# Side-chain changes in a minibinder against a MazF-family protein

The target is a Hyphomicrobiales protein annotated as transcriptional modulator of MazE/toxin MazF. The site consists mostly of loops, with some strand and helix residues, and mixes positively charged side chains with aromatic and small nonpolar ones.

Target sequence: MKRGDVVIVALPGDYGKARPAVVLQNDRLAGKLDSSVIALLTTFDEGARVLRVAVEPTKENGLAKTSRVMVDKLYSLPRHRMREAIGHLDTETMLNVDRALMMLLALDPLRVNDRSSPSEGDTP

The binder is an 80-residue, three-helix design with this starting sequence: SKEEKYEAQISALFDEIEALFAELKAAGKEEEAAPVRYELNAYYSLDPEDEKGLTVDEAVGKMRSTLISIIEKLKEVLNQ

In silico complex, binder last:
């Protein structure tokens, strides 16, 4: 199981209902945590489109219909709620997911990577 | 609780499906099982059935029926 895999998950409270999700967990954490962060997939074309990444079905991703990665529907699930991957998303799709995550979470790589600058001295 | 019972029942059906796919792979019958795998993947892509005013009991019953049908088809392929 690695980042970008399309997996089948069962959320708590869904009576075992299976649904597709995308693994977002950093691969460097594989085997070090009992859980993994995922984003749900949906076939519905409703909701916050800025946080939804369109995915067309391919043999490689295992999806049967046009779907959207719901970047605003993130879960941390234990491994027993996750089943084997049915496919994997391509690099371009995962870059779009990354951009949506950075927007959702207010992440700025320049701020995080700027360790040499005093934080107070850099304020505009 | 009812939620725990249903979750256990559904999880057991998925466990059986995965075990049957593993048996089919070991028997060299992955190609014969491919139509059933596509049916299962199409099932995963359908979400609106739970949103059409079904009760929990009706929604779970429908899930069980679909998964049992998939199990029966996999057993038929295995026994060919």
């Amino acid at each position: 199981m690695k980042r970008g895999d399309v997996v089948i998950v069962a959320l708590p409270g869904d009576y075992g209902k299976a649904r597709p999700a995308v693994v977002l967990q950093n691969d460097r954490l594989a085997g070090k945590l009992d859980s993994s962060v995922i984003a749900l997939l949906t076939t519905f074309d409703e909701g916050a489109r800025v946080l939804r990444v369109a995915v067309e079905p391919t043999k490689e991703n295992g999806l049967a219909k046009t779907s959207r990665v719901m970047v605003d529907k993130l879960y941390s699930l234990p491994r027993h709620r996750m089943r084997e991957a049915i496919g994997h998303l391509d690099t371009e799709t995962m870059l779009n997911v990354d951009r949506a995550l950075m927007m959702l979470l207010a992440l700025d790589p320049l701020r995080v990577n700027d360790r040499s600058s005093p934080s107070e001295g850099d304020t505009p | 609780s009812k939620e725990e019972k249903y979750e256990a029942q559904i999880s057991a059906l998925f466990d059986e499906i995965e075990a049957l796919f593993a048996e089919l792979k070991a028997a060299g019958k992955e190609e014969e099982a491919a139509p059933v795998r596509y049916e299962l993947n199409a099932y995963y892509s359908l979400d609106p059935e739970d949103e059409k005013g079904l009760t929990v009991d009706e929604a779970v019953g429908k899930m069980r029926s679909t998964l049992i049908s998939i199990i029966e088809k996999l057993k038929e392929v295995l026994n060919q």

All structures and binding outcomes here are predictions, with no measured affinities behind them. Each step is compared with the working design, meaning the best variant up to that point.

## Step 1: Asp15Gln

Asp15, on binder helix 1, forms a salt bridge with target Arg83. Replacing it with glutamine is predicted to impair binding. Gln15 makes no lasting contact, and binder Ser11 loses its hydrogen bonds to Arg83. The negative charge probably helps hold the arginine where its other partners can reach it.

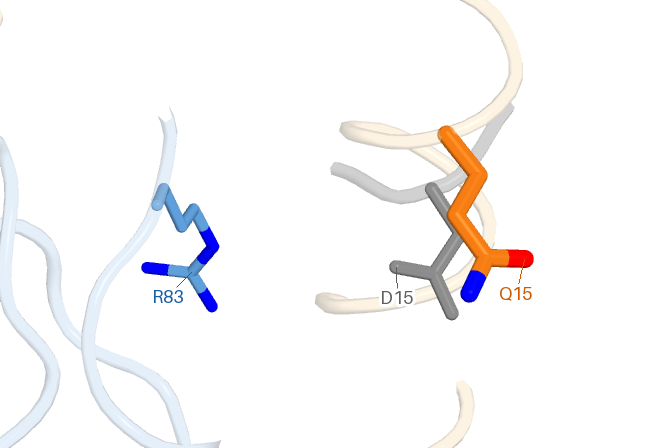
Asp15Gln beside target Arg83, with the old side chain in gray, the new one in orange and the target in blue. The close-ups each come from a single predicted structure, whose polar contacts are dashed; only those that persist from model to model count as bonds in the text.

## Step 2: Glu7Leu

Glu7, also on helix 1, lies against target Tyr15 and pairs with target Arg81. The leucine variant is predicted to bind worse. Leu7 touches target Gly16 instead, and nonpolar contact there seems a poor exchange for a salt bridge.

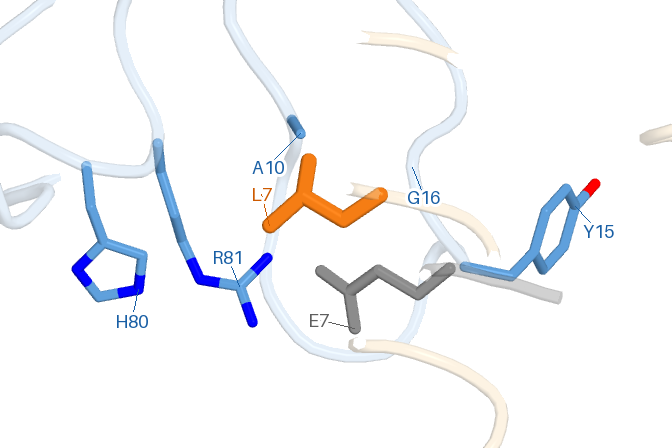
Glu7Leu with target Tyr15, Gly16 and Arg81.

## Step 3: Glu18Trp/Leu46Gly

Glu18 on helix 1 rests against target Arg83 and forms a salt bridge with it, while binder loop residue Leu46 touches target Lys65. The calculation disfavors the pair of changes. Trp18 contacts Arg83 and hydrogen-bonds to target Glu84, but Gly46 has no stable partner. The lost charge pair, a more flexible loop or both could be responsible.

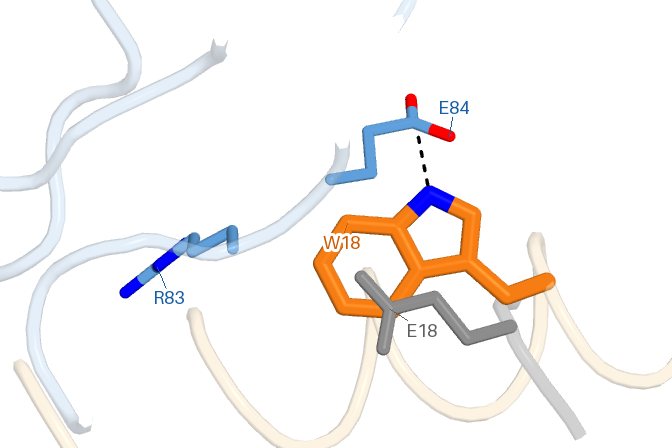
Glu18Trp near target Arg83 and Glu84.

## Step 4: Tyr44Phe

Tyr44 on helix 2 sits against target Ile8 and Ala18. Removing its hydroxyl leaves predicted binding about the same, so the starting sequence remains the working design. Phenylalanine keeps both contacts, which suggests that the ring is enough for this nonpolar patch.

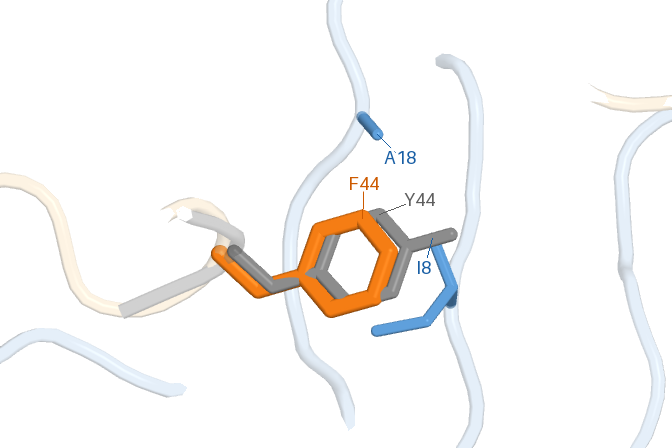
Tyr44Phe with target Ile8 and Ala18.

## Step 5: Glu51Tyr

Glu51, in the loop after helix 2, has no consistent contact with the target. Tyrosine here is predicted to improve binding and joins the working design.

Tyr51 lies against target Lys17. Binder Tyr43 also gains contact with that lysine, including a backbone hydrogen bond, and binder Tyr38 reaches target Ala64. An aromatic ring suits lysine's long hydrocarbon stem and may steady it for neighboring interactions.

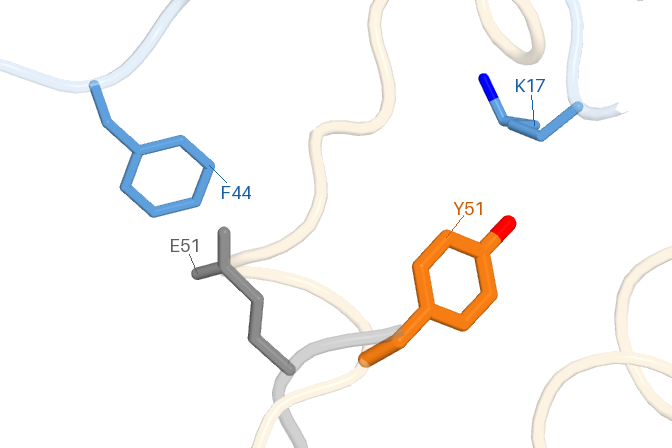
Glu51Tyr with target Lys17 and Phe44.

## Step 6: Ala42Gln/Ala59Met

Ala42 on helix 2 only grazes target Ala64, and Ala59 on helix 3 has no regular target partner. Together, the changes are favored by the calculation, and both are carried forward.

Gln42 settles against Ala64 and Met59 against target Tyr15, although binder Tyr38 loses its Ala64 contact. Longer side chains plausibly fill space that the alanines leave open, but neither change is tested alone.

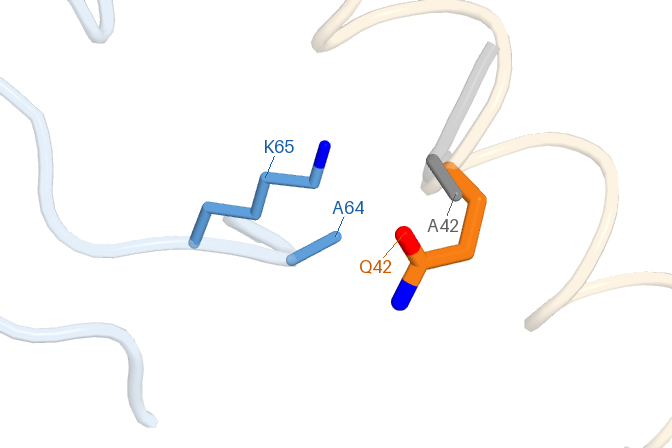
Ala42Gln beside target Ala64 and Lys65.

## Step 7: Leu46Trp

In the working design, loop residue Leu46 makes a backbone hydrogen bond to target Lys17. Tryptophan is predicted to diminish binding. Trp46 merely brushes the lysine, the hydrogen bond disappears, and binder Tyr43 no longer rests against Lys17. The bulky ring may push the loop out of position.

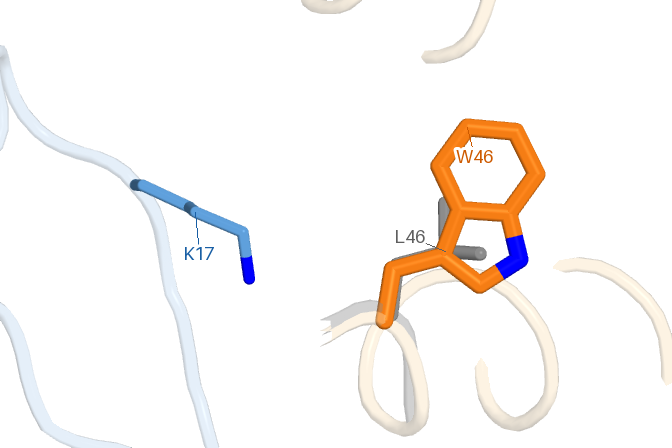
Leu46Trp next to target Lys17.

## Step 8: Asp15Tyr

Binder Asp15 still pairs with target Arg83. With tyrosine in its place, the design is predicted to bind worse. The new side chain hydrogen-bonds to Arg83, but the salt bridges from binder positions 15 and 18 are both gone. As with glutamine, a neutral polar group appears unable to stand in for the charge.

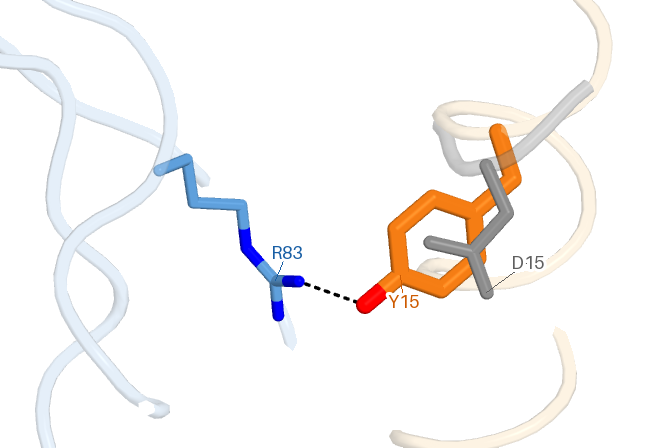
Asp15Tyr beside target Arg83.

## Step 9: Asp47Tyr

Binder loop residue Asp47 forms a salt bridge with target Arg19, hydrogen-bonds to target Thr42 and the Thr43 backbone, and touches target Thr42 and Phe44. The change is disfavored by the calculation.

Tyr47 spreads over target Arg19, Leu41, Thr42 and Thr43 and hydrogen-bonds to the Leu41 backbone. That broad contact apparently cannot replace a compact carboxylate that satisfies a positive charge and nearby hydrogen-bond donors at once.

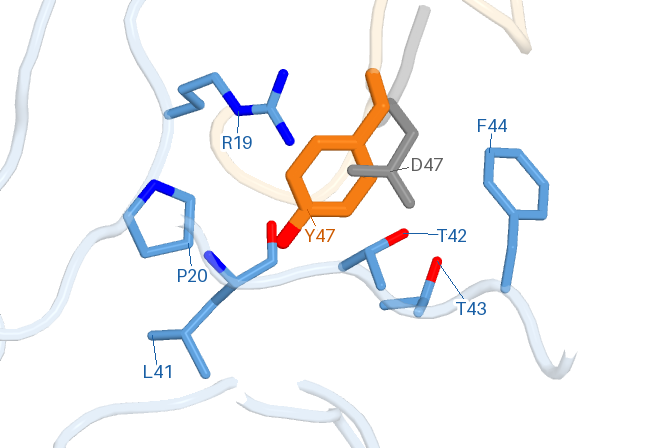
Asp47Tyr among target Arg19, Leu41, Thr42, Thr43 and Phe44.

## Step 10: Ser11Asn

Ser11 on helix 1 hydrogen-bonds to target Arg83 through both backbone and side chain. Asparagine makes little difference to predicted binding, and serine stays. Only the backbone bond remains, so the side-chain bond may be dispensable. New contacts from binder Glu3 to target Gly13 and binder Asp50 to target Phe44 could also compensate.

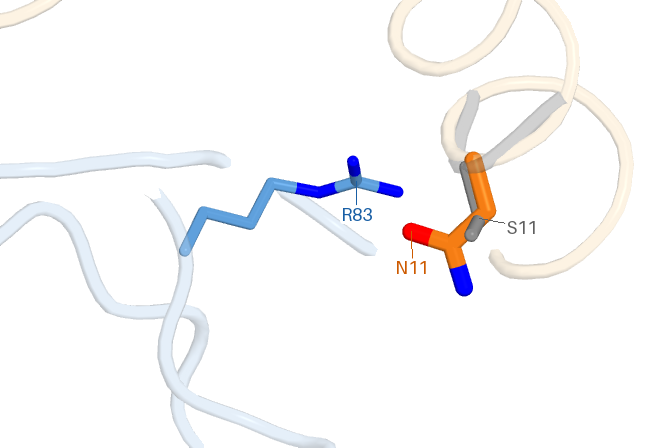
Ser11Asn with target Arg83.

## Step 11: Glu7Leu/Met59Arg

Binder Glu7 and Met59 both touch target Tyr15, and Glu7 also pairs with target Arg81. This variant is predicted to bind far worse.

Leu7 only skims target Tyr15, Gly16 and Arg81, while Arg59 scarcely reaches target Asp14 and Lys17. Losing the salt bridge while loosening the cover on Tyr15 is the likely cause. Glu7Leu alone costs less in step 2, hinting that Met59Arg adds to the damage, though the working design differs.

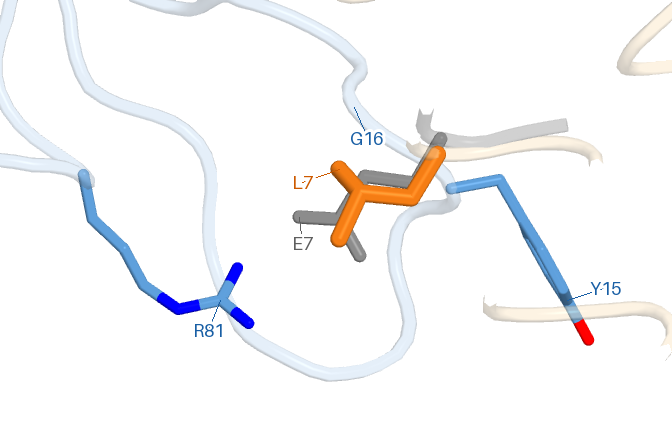
Glu7Leu near target Tyr15, Gly16 and Arg81.

## Step 12: Ile10Gly/Ser11Asn

On helix 1, Ile10 covers target Gly16 and Ser11 hydrogen-bonds to target Arg83. The combination is predicted to impair binding. Asn11 keeps the hydrogen bonds, but Gly10 offers no sustained contact, and binder Val60 loses touch with target Tyr15. Since Ser11Asn alone is about neutral, glycine is the likelier cause: it removes nonpolar surface and tends to destabilize helices.

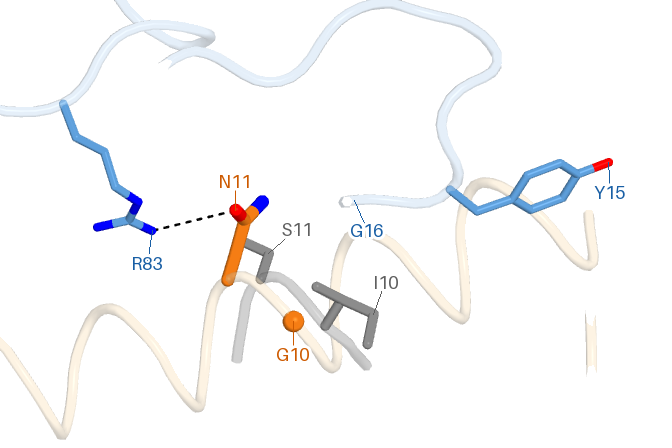
Ile10Gly/Ser11Asn with target Tyr15, Gly16 and Arg83.

## Step 13: Phe14Leu

Phe14 on helix 1 contacts target Ala18 and Arg83. Leucine is predicted to boost binding and enters the working design. Leu14 keeps only the Arg83 contact, while binder Asp50 picks up target Phe44. These contacts do not clearly explain the gain, though a smaller side chain might let the helix seat more comfortably.

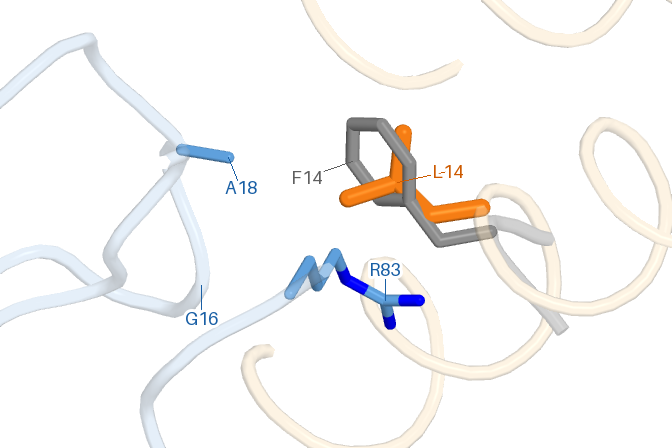
Phe14Leu with target Gly16, Ala18 and Arg83.

## Step 14: Asp50Thr

Binder loop residue Asp50 now lies against target Phe44. The calculation rates threonine about equal, so aspartate is retained.

Thr50 has no persistent contact, and binder Asp47 loses target Arg19 and Phe44 but gains a hydrogen bond to target Thr43. A close approach between like charges, binder Glu49 and target Glu46, also disappears. The gains and losses may cancel.

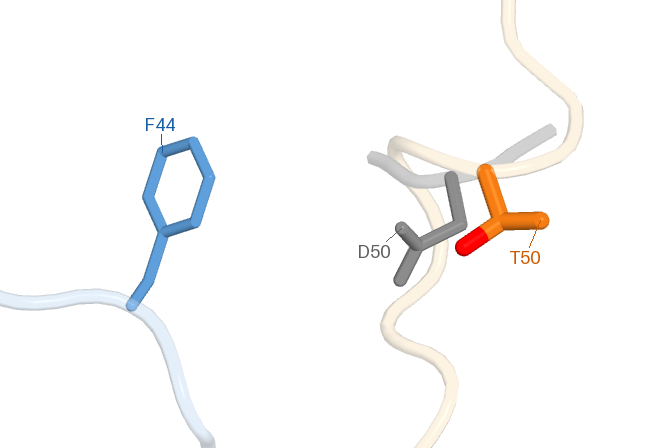
Asp50Thr near target Phe44.

## Step 15: Glu7Trp

Binder Glu7 touches target Tyr15 and Gly16 while keeping its salt bridge to target Arg81. Tryptophan is predicted to diminish binding. Trp7 meets target Gly16 and His80 but gives up Tyr15 and Arg81, and binder Val60 also loses Tyr15. Taken with the leucine result, this suggests that hydrophobic bulk cannot replace the acid.

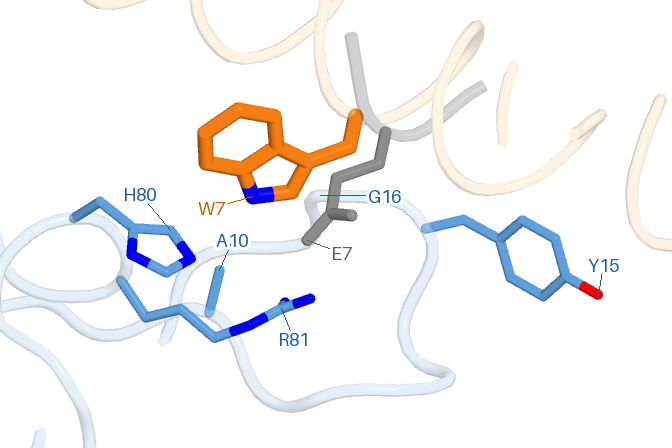
Glu7Trp among target Tyr15, Gly16, His80 and Arg81.

## Step 16: Ser45Arg/Asp47Ser

Ser45, at the end of helix 2, lightly touches target Thr43 and Lys65, while binder Asp47 engages target Arg19, Thr42, Thr43 and Phe44. The calculation strongly disfavors these changes.

Arg45 lies along target Ala64 and Lys65, and Ser47 retains only Phe44. Binder Asn41, Gln42 and Leu46 lose contacts too. Dismantling the Asp47 network probably matters, as may placing arginine beside a lysine, but the effects cannot be separated.

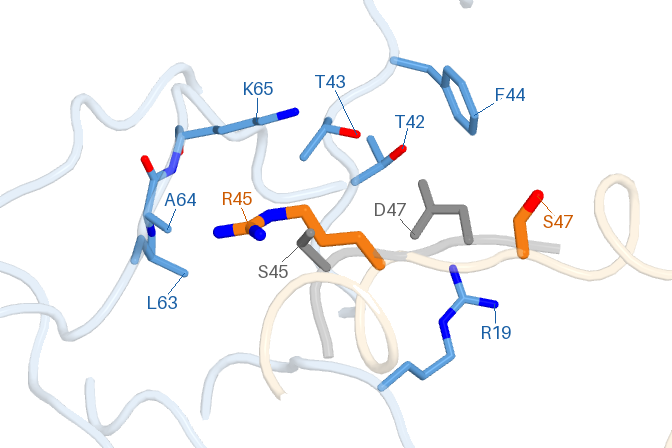
Ser45Arg/Asp47Ser with target Arg19, Thr42, Thr43, Phe44, Ala64 and Lys65.

## The resulting design: Phe14Leu/Ala42Gln/Glu51Tyr/Ala59Met

The best variant of the series carries the changes from steps 5, 6 and 13. It is predicted to bind far better than the start, and its interface is modelled with confidence.

Final sequence: SKEEKYEAQISALLDEIEALFAELKAAGKEEEAAPVRYELNQYYSLDPEDYKGLTVDEMVGKMRSTLISIIEKLKEVLNQ

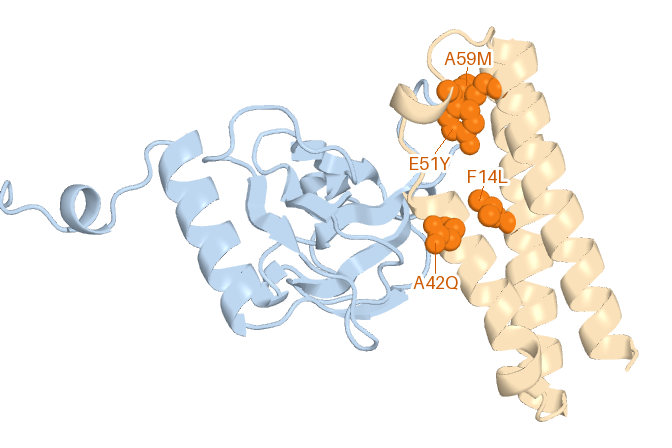
The whole final complex, with the target in pale blue, the binder in pale orange and side chains that differ from the start as orange spheres.

## What this target wants from a binder

The predictions favor acids facing the target's arginines: binder Glu7 at Arg81, Asp15 at Arg83, and Asp47 at Arg19 and the neighboring threonines. Binder Glu18 also pairs with Arg83, though it is never changed alone.

They also favor nonpolar cover for the target loop from Tyr15 to Ala18. Binder Tyr6, Val56, Met59 and Val60 surround target Tyr15, binder Ile10 covers target Gly16, and binder Tyr43, Tyr51 and Met63 meet target Lys17. Elsewhere on the binder, leucine is preferred to phenylalanine at 14, and Gln42 is favored in combination with Met59. Phenylalanine at 44, asparagine at 11 and threonine at 50 are tolerated.

The calculations argue against trading the binder's acids at 7, 15 or 47 for neutral side chains, even large ones that make new contacts. They likewise disfavor tryptophan at 46 and the combinations that put glycine at 10 or 46, or arginine at 45 or 59.